# Working through an antibody Fv against YoeB

The target is endoribonuclease YoeB from Lactobacillales.

Target sequence: MNVIWSDESWKDFEYWLDNDKKISKRIRKLIKNTRCTPFEGIGKPEPLKGDMSGLWSRRITNEHRFIYFIDDNGLNIVSVRFHYFD

Starting Fv, with each chain numbered sequentially: VH: EVQLVQSGAEVKKPGESLKISCKGSGYTLSTYFIGWVRQMPGKGLEWMGDILIAFSFKTYSEKFKVQVTISADKSISTAYLQWSSLKASDTAMYYCARSFRIERGGSQRLFDYWGQGTLVTVSS VL: DIVMTQTPLSLSVTPGQPASISCRSSQSLLNYFGYNLLHWYLQKPGQSPQLLIYKVSNRASGVPDRFSGSGSGTDFTLKISRVEAEDVGVYYCSQTFNNTATFGQGTKVEIK

A model of the two together, with the target as the first chain:
């Protein structure tokens, strides 16, 4: 399935590539796993609730989340930095 | 009941700026896409771009990417289409449209509710 | 870009008779999940577009069963089994594949 970045999520991924190899490697593993099993697997995939229903979250670290949705075009990466929901 | 209400018709001169709006009502979830579609006089439909209001997650058609700016104010469920400098060739009807809510295998550019349109006329 | 080509561009139909509109895409619209991302809209005179058929053959809410869609690969068809006066307007096919959207040129349907 295709992987689709926003300008903002791509910029945050570039930040990780430049500043933290462990986090960037973790994000790559999350992407690979999510492409194979979009709603199960590593990082405790959970559906978001309320006005964010339809989005999914996987854990990068305690501070950072991998926020995405799956649509007819593929895996859409909304955020790879910070935790929006708690 | 779901409604998309667009701002009123505009008559402008070349070089002027413009920002038109699309306000959604009858739904409370911000995980819908709002798309913008142009229809030039006597012509067909052209997708310009869309936005997921909750995260300002935007996609532009390559044709329109440098011509317009798409934005939103999620606090009032409103999307915007904006020109910094209008041209006579921007004369068209502009529709906003809502995709149904994102879900597993949903469609981001499959529009089930449409605004009434905003007619923009750009002439000297 | 994916080019969508409709035929015919204009169609004049006697009330109660069938109508058929063809749409061809420049590439396959089949996605990862096995759906063809081809849709049909109707724009009645003086109105905004409305969704008729999505993902080839699924009727949108409130669309009469005289409208049906079919096709696969790059060739798709919208059929109206018995055309009524309220069916007048311009019909557009649309693709939503590859993170884009494009429309066909439109087919104007008129009643004779």

All structures and binding outcomes here are computed predictions, with no measurements behind them.

## Mutant 1

Q: Do threonine in place of heavy Ser30 and histidine in place of heavy Phe33 reduce affinity?

A: No, predicted affinity seems steady, and the starting design remains the current lead. In CDR-H1, Thr30 keeps the hydrogen bond to target Asp51's backbone and adds packing there. The histidine ring rests against target Phe69, as phenylalanine does.

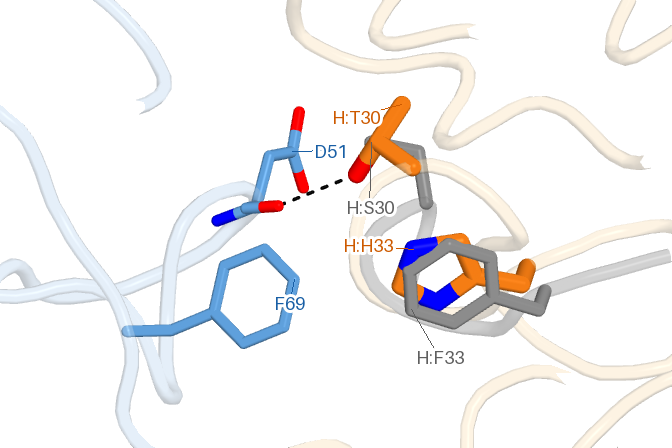
Heavy Thr30 and His33 (orange) are shown with the old side chains (gray) and target Asp51 and Phe69 (blue). These views use one predicted model apiece and draw its polar contacts as dashes; the text counts only contacts that most of the models share.

## Mutant 2

Q: What is the verdict on valine in place of heavy Thr31, tyrosine in place of heavy Phe57 and glutamate in place of heavy Arg104?

A: Neutral, as modelled, so none is kept. Val31 loses a hydrogen bond to target Ser53's backbone but adds packing against target Asp51. Tyr57 trades target Phe69 for Val78, and position 104 has no stable contact either way. Gains may offset losses.

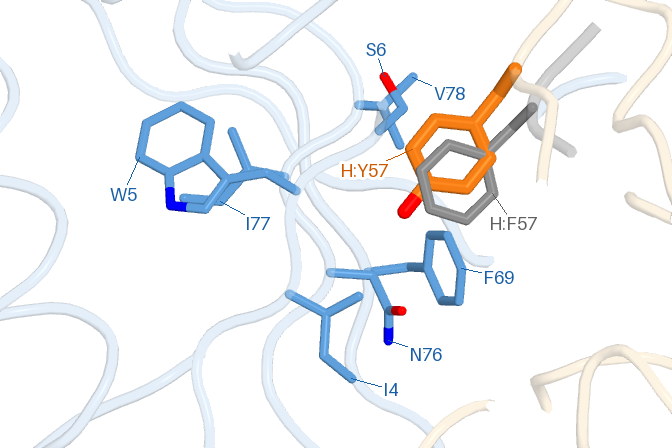
Heavy Tyr57 replaces phenylalanine, shown with target Ser6, Phe69 and Val78.

## Mutant 3

Q: Do lysine in place of heavy Leu29 and valine in place of light Tyr32 hurt binding?

A: No, predicted binding is essentially unchanged, and the current lead stays. Either residue at heavy 29 only grazes target Gly50 and Asp51. Light Val32 gives up the ring's contact with target Met1, apparently at little cost.

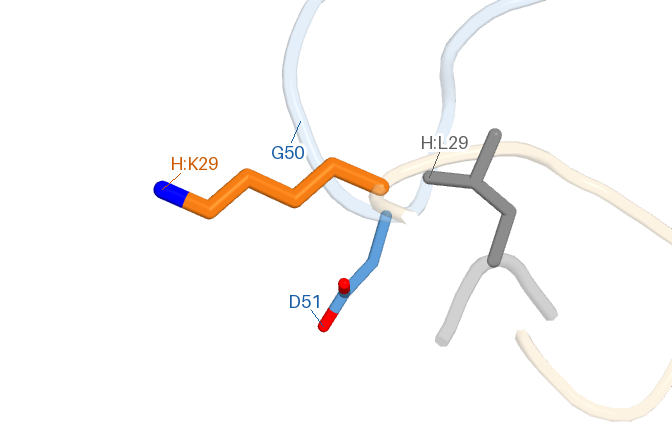
Heavy Lys29 replaces leucine, shown with target Gly50 and Asp51.

## Mutant 4

Q: Do serine in place of heavy Arg109 and valine in place of light Thr96 favour or disfavour binding?

A: They strongly disfavour predicted binding and are dropped. In the current lead, Arg109 brushes target Asn73, and Thr96 hydrogen-bonds to it through its own backbone. The mutant cannot be placed reliably on the target, so contacts cannot explain the loss.

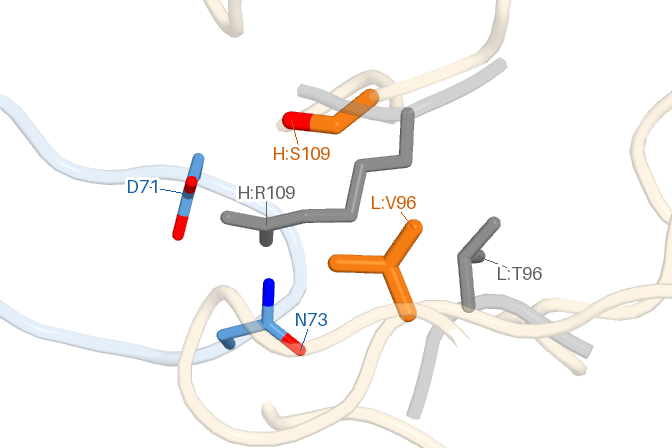
The swaps to light Val96 and heavy Ser109 appear with target Asp71 and Asn73.

## Mutant 5

Q: Do isoleucine in place of heavy Phe33, glutamine in place of heavy Ile102 and methionine in place of light Asn99 reduce affinity?

A: No, computed affinity holds about level, and the current lead stands. Ile33 still meets target Phe69, while Gln102 loses packing against target Gly54 and Phe69. Met99 exchanges a hydrogen bond to target Asn73 for packing. New heavy-chain contacts elsewhere may compensate.

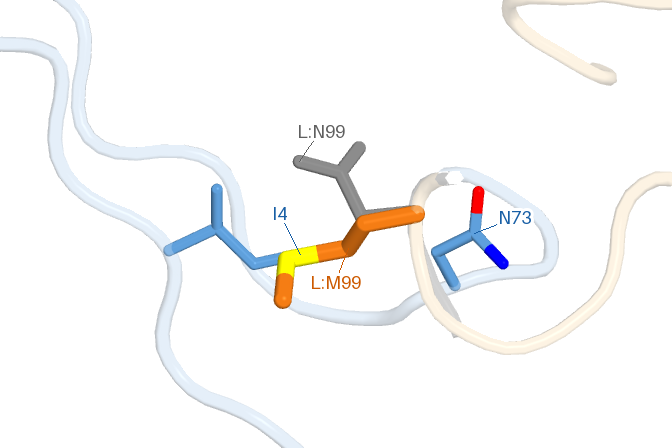
Light Met99 replaces asparagine, shown with target Ile4 and Asn73.

## Mutant 6

Q: What is the verdict on lysine in place of heavy Ser107, serine in place of light Lys55 and glutamine in place of light Asn99?

A: Detrimental, by prediction, so all are discarded. Lys107 and Gln99 keep their predecessors' contacts, but short, uncharged Ser55 loses the CDR-L2 salt bridge to target Asp72. That missing charge pair is the likeliest cause.

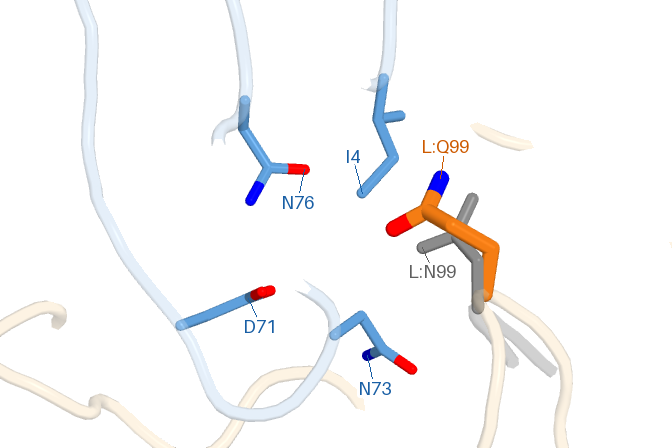
Light Gln99 replaces asparagine, shown with target Ile4 and Asn73.

## Mutant 7

Q: Do phenylalanines in place of heavy Leu29 and Gly106, with arginine in place of heavy Gln108, hurt binding?

A: No, they are predicted to help, and this becomes the current lead. In CDR-H3, Phe106 adds packing against target Gly54 and Phe69, and its backbone hydrogen bond moves from target Asp72 to Ile70. Arg108 forms a salt bridge with target Asp71, which glutamine only skims. Phe29 makes no lasting contact, so the CDR-H3 pair probably supplies the gain.

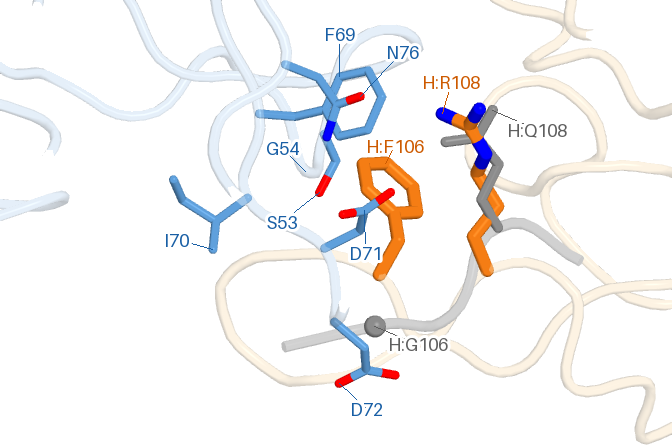
The swaps to heavy Phe106 and Arg108 appear with target Gly54, Phe69, Ile70 and Asp71.

## Mutant 8

Q: Do asparagines in place of heavy Ser30 and Thr31 favour or disfavour binding?

A: They do neither in the model and are not adopted. Asn30 hydrogen-bonds to target Asp51's side chain instead of its backbone, while Asn31 adds a bond to target Gly50's backbone. Packing is preserved, suggesting that this spot accepts various small polar residues.

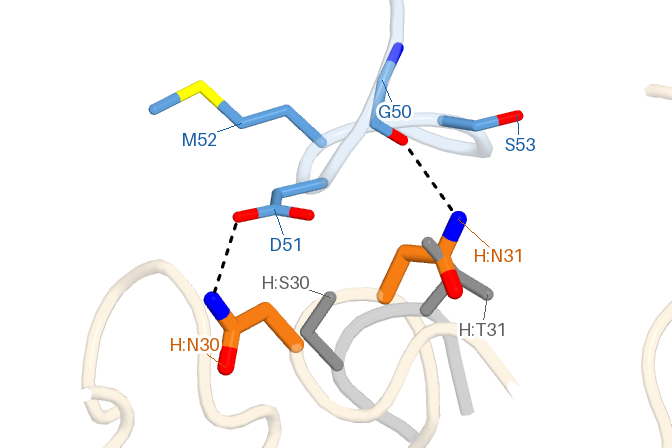
The swaps to heavy Asn30 and Asn31 appear with target Gly50, Asp51 and Ser53.

## Mutant 9

Q: Do histidine in place of heavy Thr31 and threonine in place of heavy Phe106 reduce affinity?

A: Yes, predicted affinity falls, so the current lead stays. His31 makes the same contacts as the tolerated Asn31 of mutant 8. Suspicion therefore falls on the smaller Thr106, which loses the ring's packing against target Gly54 and Phe69.

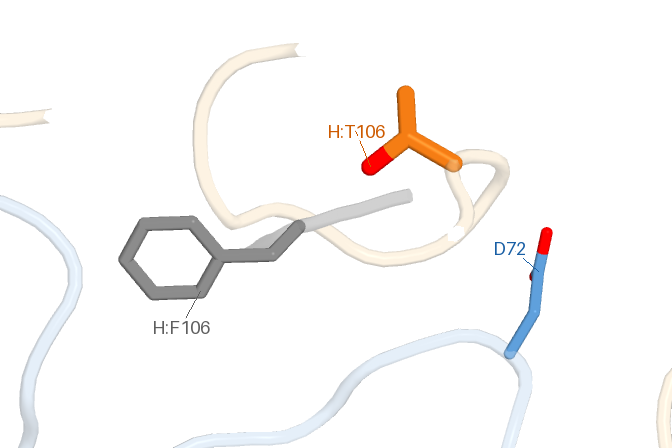
Heavy Thr106 replaces phenylalanine near target Asp72, with the old binder overlaid on the new pose.

## Mutant 10

Q: What is the verdict on aspartate in place of heavy Ile102, glycine in place of heavy Phe106 and glutamine in place of heavy Arg108?

A: Severely detrimental, as computed, and none is kept. Gly106 loses the aromatic packing and the backbone bond to target Ile70, while Gln108 loses the salt bridge to target Asp71. Position 102 has no stable contact before or after, though an indirect cost from its new charge is possible.

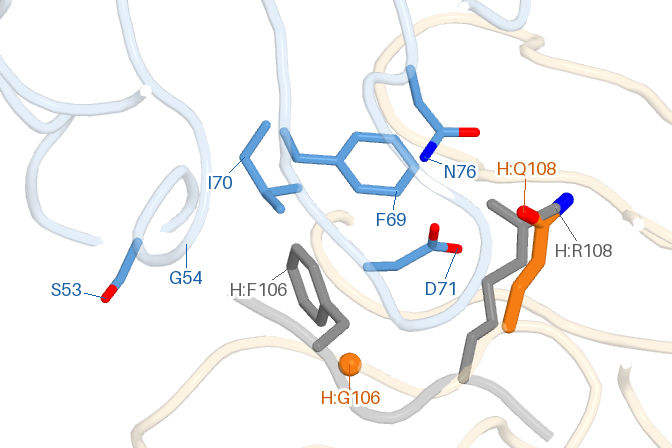
The swaps to heavy Gly106 and Gln108 appear with target Gly54, Phe69, Ile70 and Asp71.

## Mutant 11

Q: Do aspartate in place of heavy Phe55, glycine in place of heavy Arg108 and phenylalanine in place of light Tyr32 hurt binding?

A: Yes, predicted binding suffers badly, and the swaps are dropped. In the current lead, Phe55 of CDR-H2 nestles among target Met52, Leu55, Ile67, Val78 and Tyr84, while Tyr32 touches target Met1. Putting a charge in that hydrophobic patch is probably costly, as is losing Arg108's salt bridge. The mutant yields no trustworthy pose to confirm either explanation.

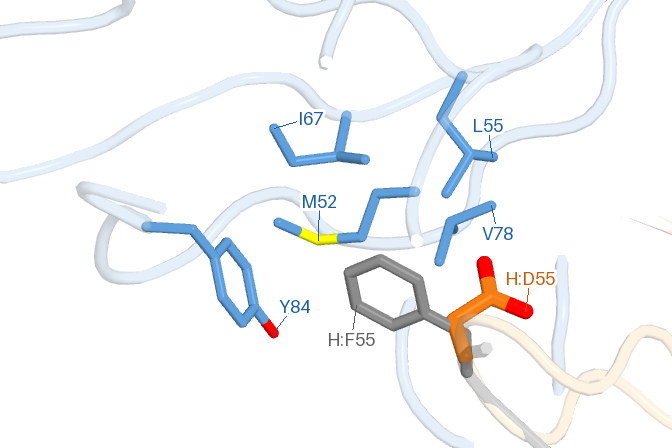
Heavy Asp55 replaces phenylalanine, overlaid on the earlier pose with target Met52, Leu55, Ile67, Val78 and Tyr84.

## Mutant 12

Q: Do isoleucine in place of light Tyr32, tryptophan in place of light Phe33 and serine in place of light Leu37 favour or disfavour binding?

A: They sharply disfavour modelled binding, so the current lead stands. In CDR-L1, Ile32 leaves target Met1, and Ser37 scarcely reaches target Asp72, which leucine lies against. Trp33 gains hydrogen bonds to the target backbone at Asp71 and Asp72, but light Asn31 and heavy Ser107 lose their bonds to Asp72. Disturbing that network plausibly outweighs the gains.

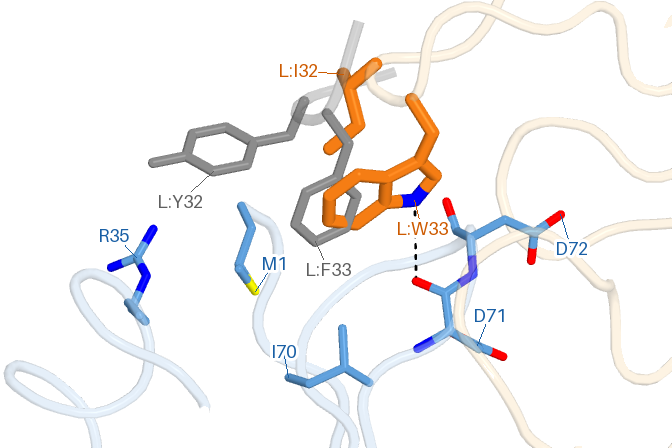
The swaps to light Trp33 and Ile32 appear with target Met1, Ile70, Asp71 and Asp72.

## Mutant 13

Q: Do threonine in place of heavy Ser30, serine in place of heavy Thr31 and glycine in place of heavy Arg108 reduce affinity?

A: Yes, affinity is expected to decrease, and none is retained. Thr30 preserves its contacts, while Ser31 trades packing for hydrogen bonds to the target backbone at Gly50 and Asp51. Gly108 cannot form the salt bridge to target Asp71, probably the main loss.

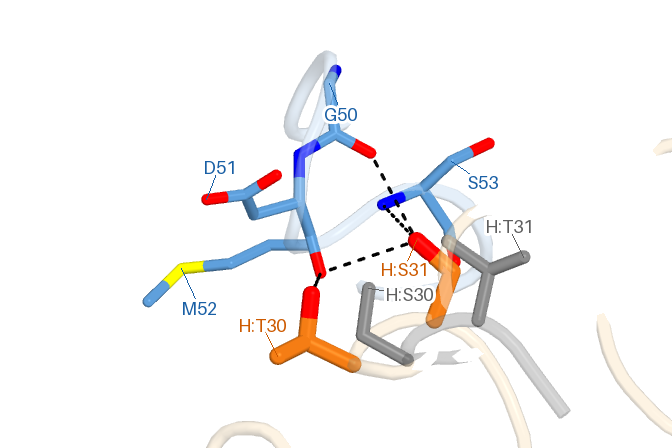
The swaps to heavy Thr30 and Ser31 appear with target Gly50, Asp51 and Ser53.

## Mutant 14

Q: What is the verdict on threonines in place of heavy Ser30 and Ile102, with lysine in place of heavy Glu103?

A: Beneficial, by prediction, making this the current lead. The swapped residues' contacts do not explain why: Thr30 holds target Asp51 as serine does, and positions 102 and 103 still lack stable partners. The effect may be indirect, since heavy Phe55 now reaches target Phe85 and heavy Arg108 reaches target Phe69.

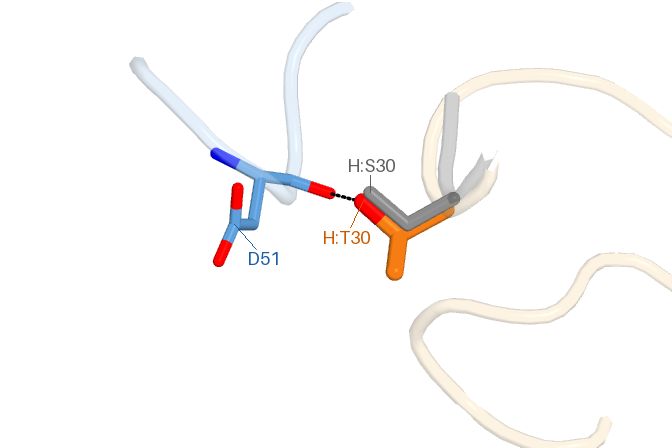
Heavy Thr30 replaces serine, shown with target Asp51.

## Mutant 15

Q: Do alanine in place of heavy Phe33 and serine in place of heavy Arg101 hurt binding?

A: Yes, they hurt computed binding and are discarded. Alanine seems too short to reach target Phe69, which phenylalanine, histidine and isoleucine all touch. Ser101 loses arginine's hydrogen bond to target Ser53's backbone. Either loss could be responsible.

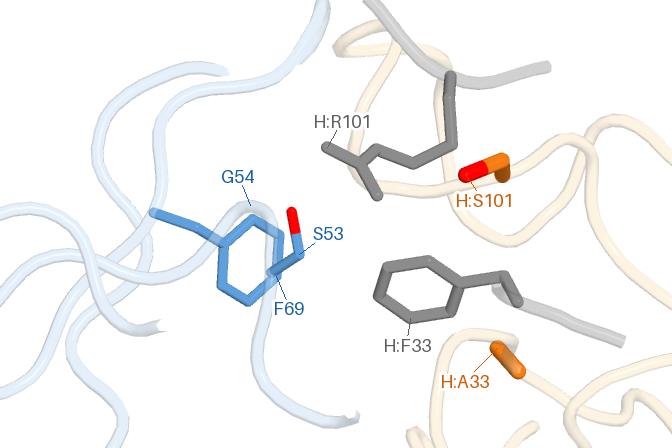
The swaps to heavy Ala33 and Ser101 appear with target Ser53, Gly54 and Phe69.

## Mutant 16

Q: Do isoleucine in place of heavy Gly105 and glycine in place of heavy Arg109 favour or disfavour binding?

A: They favour predicted binding, and both are kept. Ile105 lays a branched side chain against target Ile70 and Asp71, where glycine offers little. Gly109 surrenders only a glancing contact with target Asn73. Heavy Phe106 also gains a backbone bond to target Asp72, so added packing and a resettled loop may both contribute.

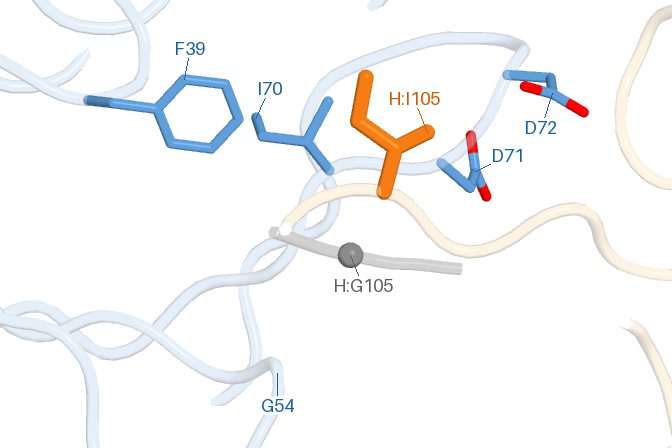
Heavy Ile105 replaces glycine, shown with target Gly54, Ile70 and Asp71.

## What YoeB wants from a binder

Mutant 16 is the best design overall, predicted to bind far better than the start. It combines the swaps of mutants 7, 14 and 16.

Final Fv: VH: EVQLVQSGAEVKKPGESLKISCKGSGYTFTTYFIGWVRQMPGKGLEWMGDILIAFSFKTYSEKFKVQVTISADKSISTAYLQWSSLKASDTAMYYCARSFRTKRIFSRGLFDYWGQGTLVTVSS VL: DIVMTQTPLSLSVTPGQPASISCRSSQSLLNYFGYNLLHWYLQKPGQSPQLLIYKVSNRASGVPDRFSGSGSGTDFTLKISRVEAEDVGVYYCSQTFNNTATFGQGTKVEIK

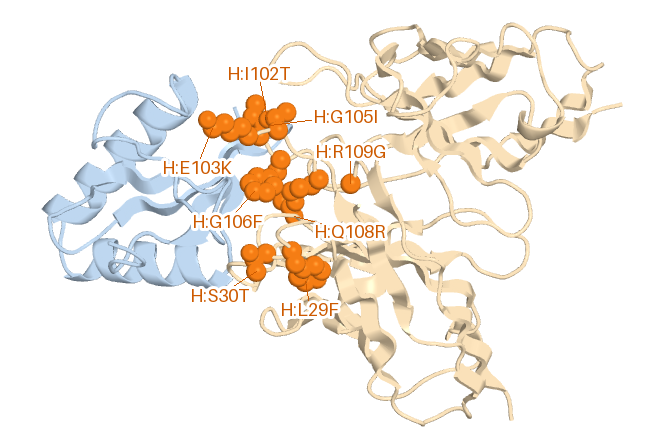
The final complex shows the target in pale blue and the binder in pale orange, with side chains that differ from the start as orange spheres.

The predictions favour a binder that surrounds the target stretch from Phe69 to Asn73. Hydrophobic side chains at heavy 105 and 106 supply packing, while heavy Arg108 and light Lys55 pair positive charges with target Asp71 and Asp72. Backbone groups of light 96 and 98 hold target Asn73.

They also favour phenylalanine at heavy 55 for the patch around target Met52 and Val78, enough bulk at heavy 33 to reach target Phe69, and heavy Arg101 bonded to target Ser53. Heavy 30 and 31 tolerate several small residues.

Because every mutant combines swaps, the warnings are inferences. The predictions argue against a charge at heavy 55, losing either salt bridge, very small residues at heavy 33 or 106, and reshaping CDR-L1 around target Asp72.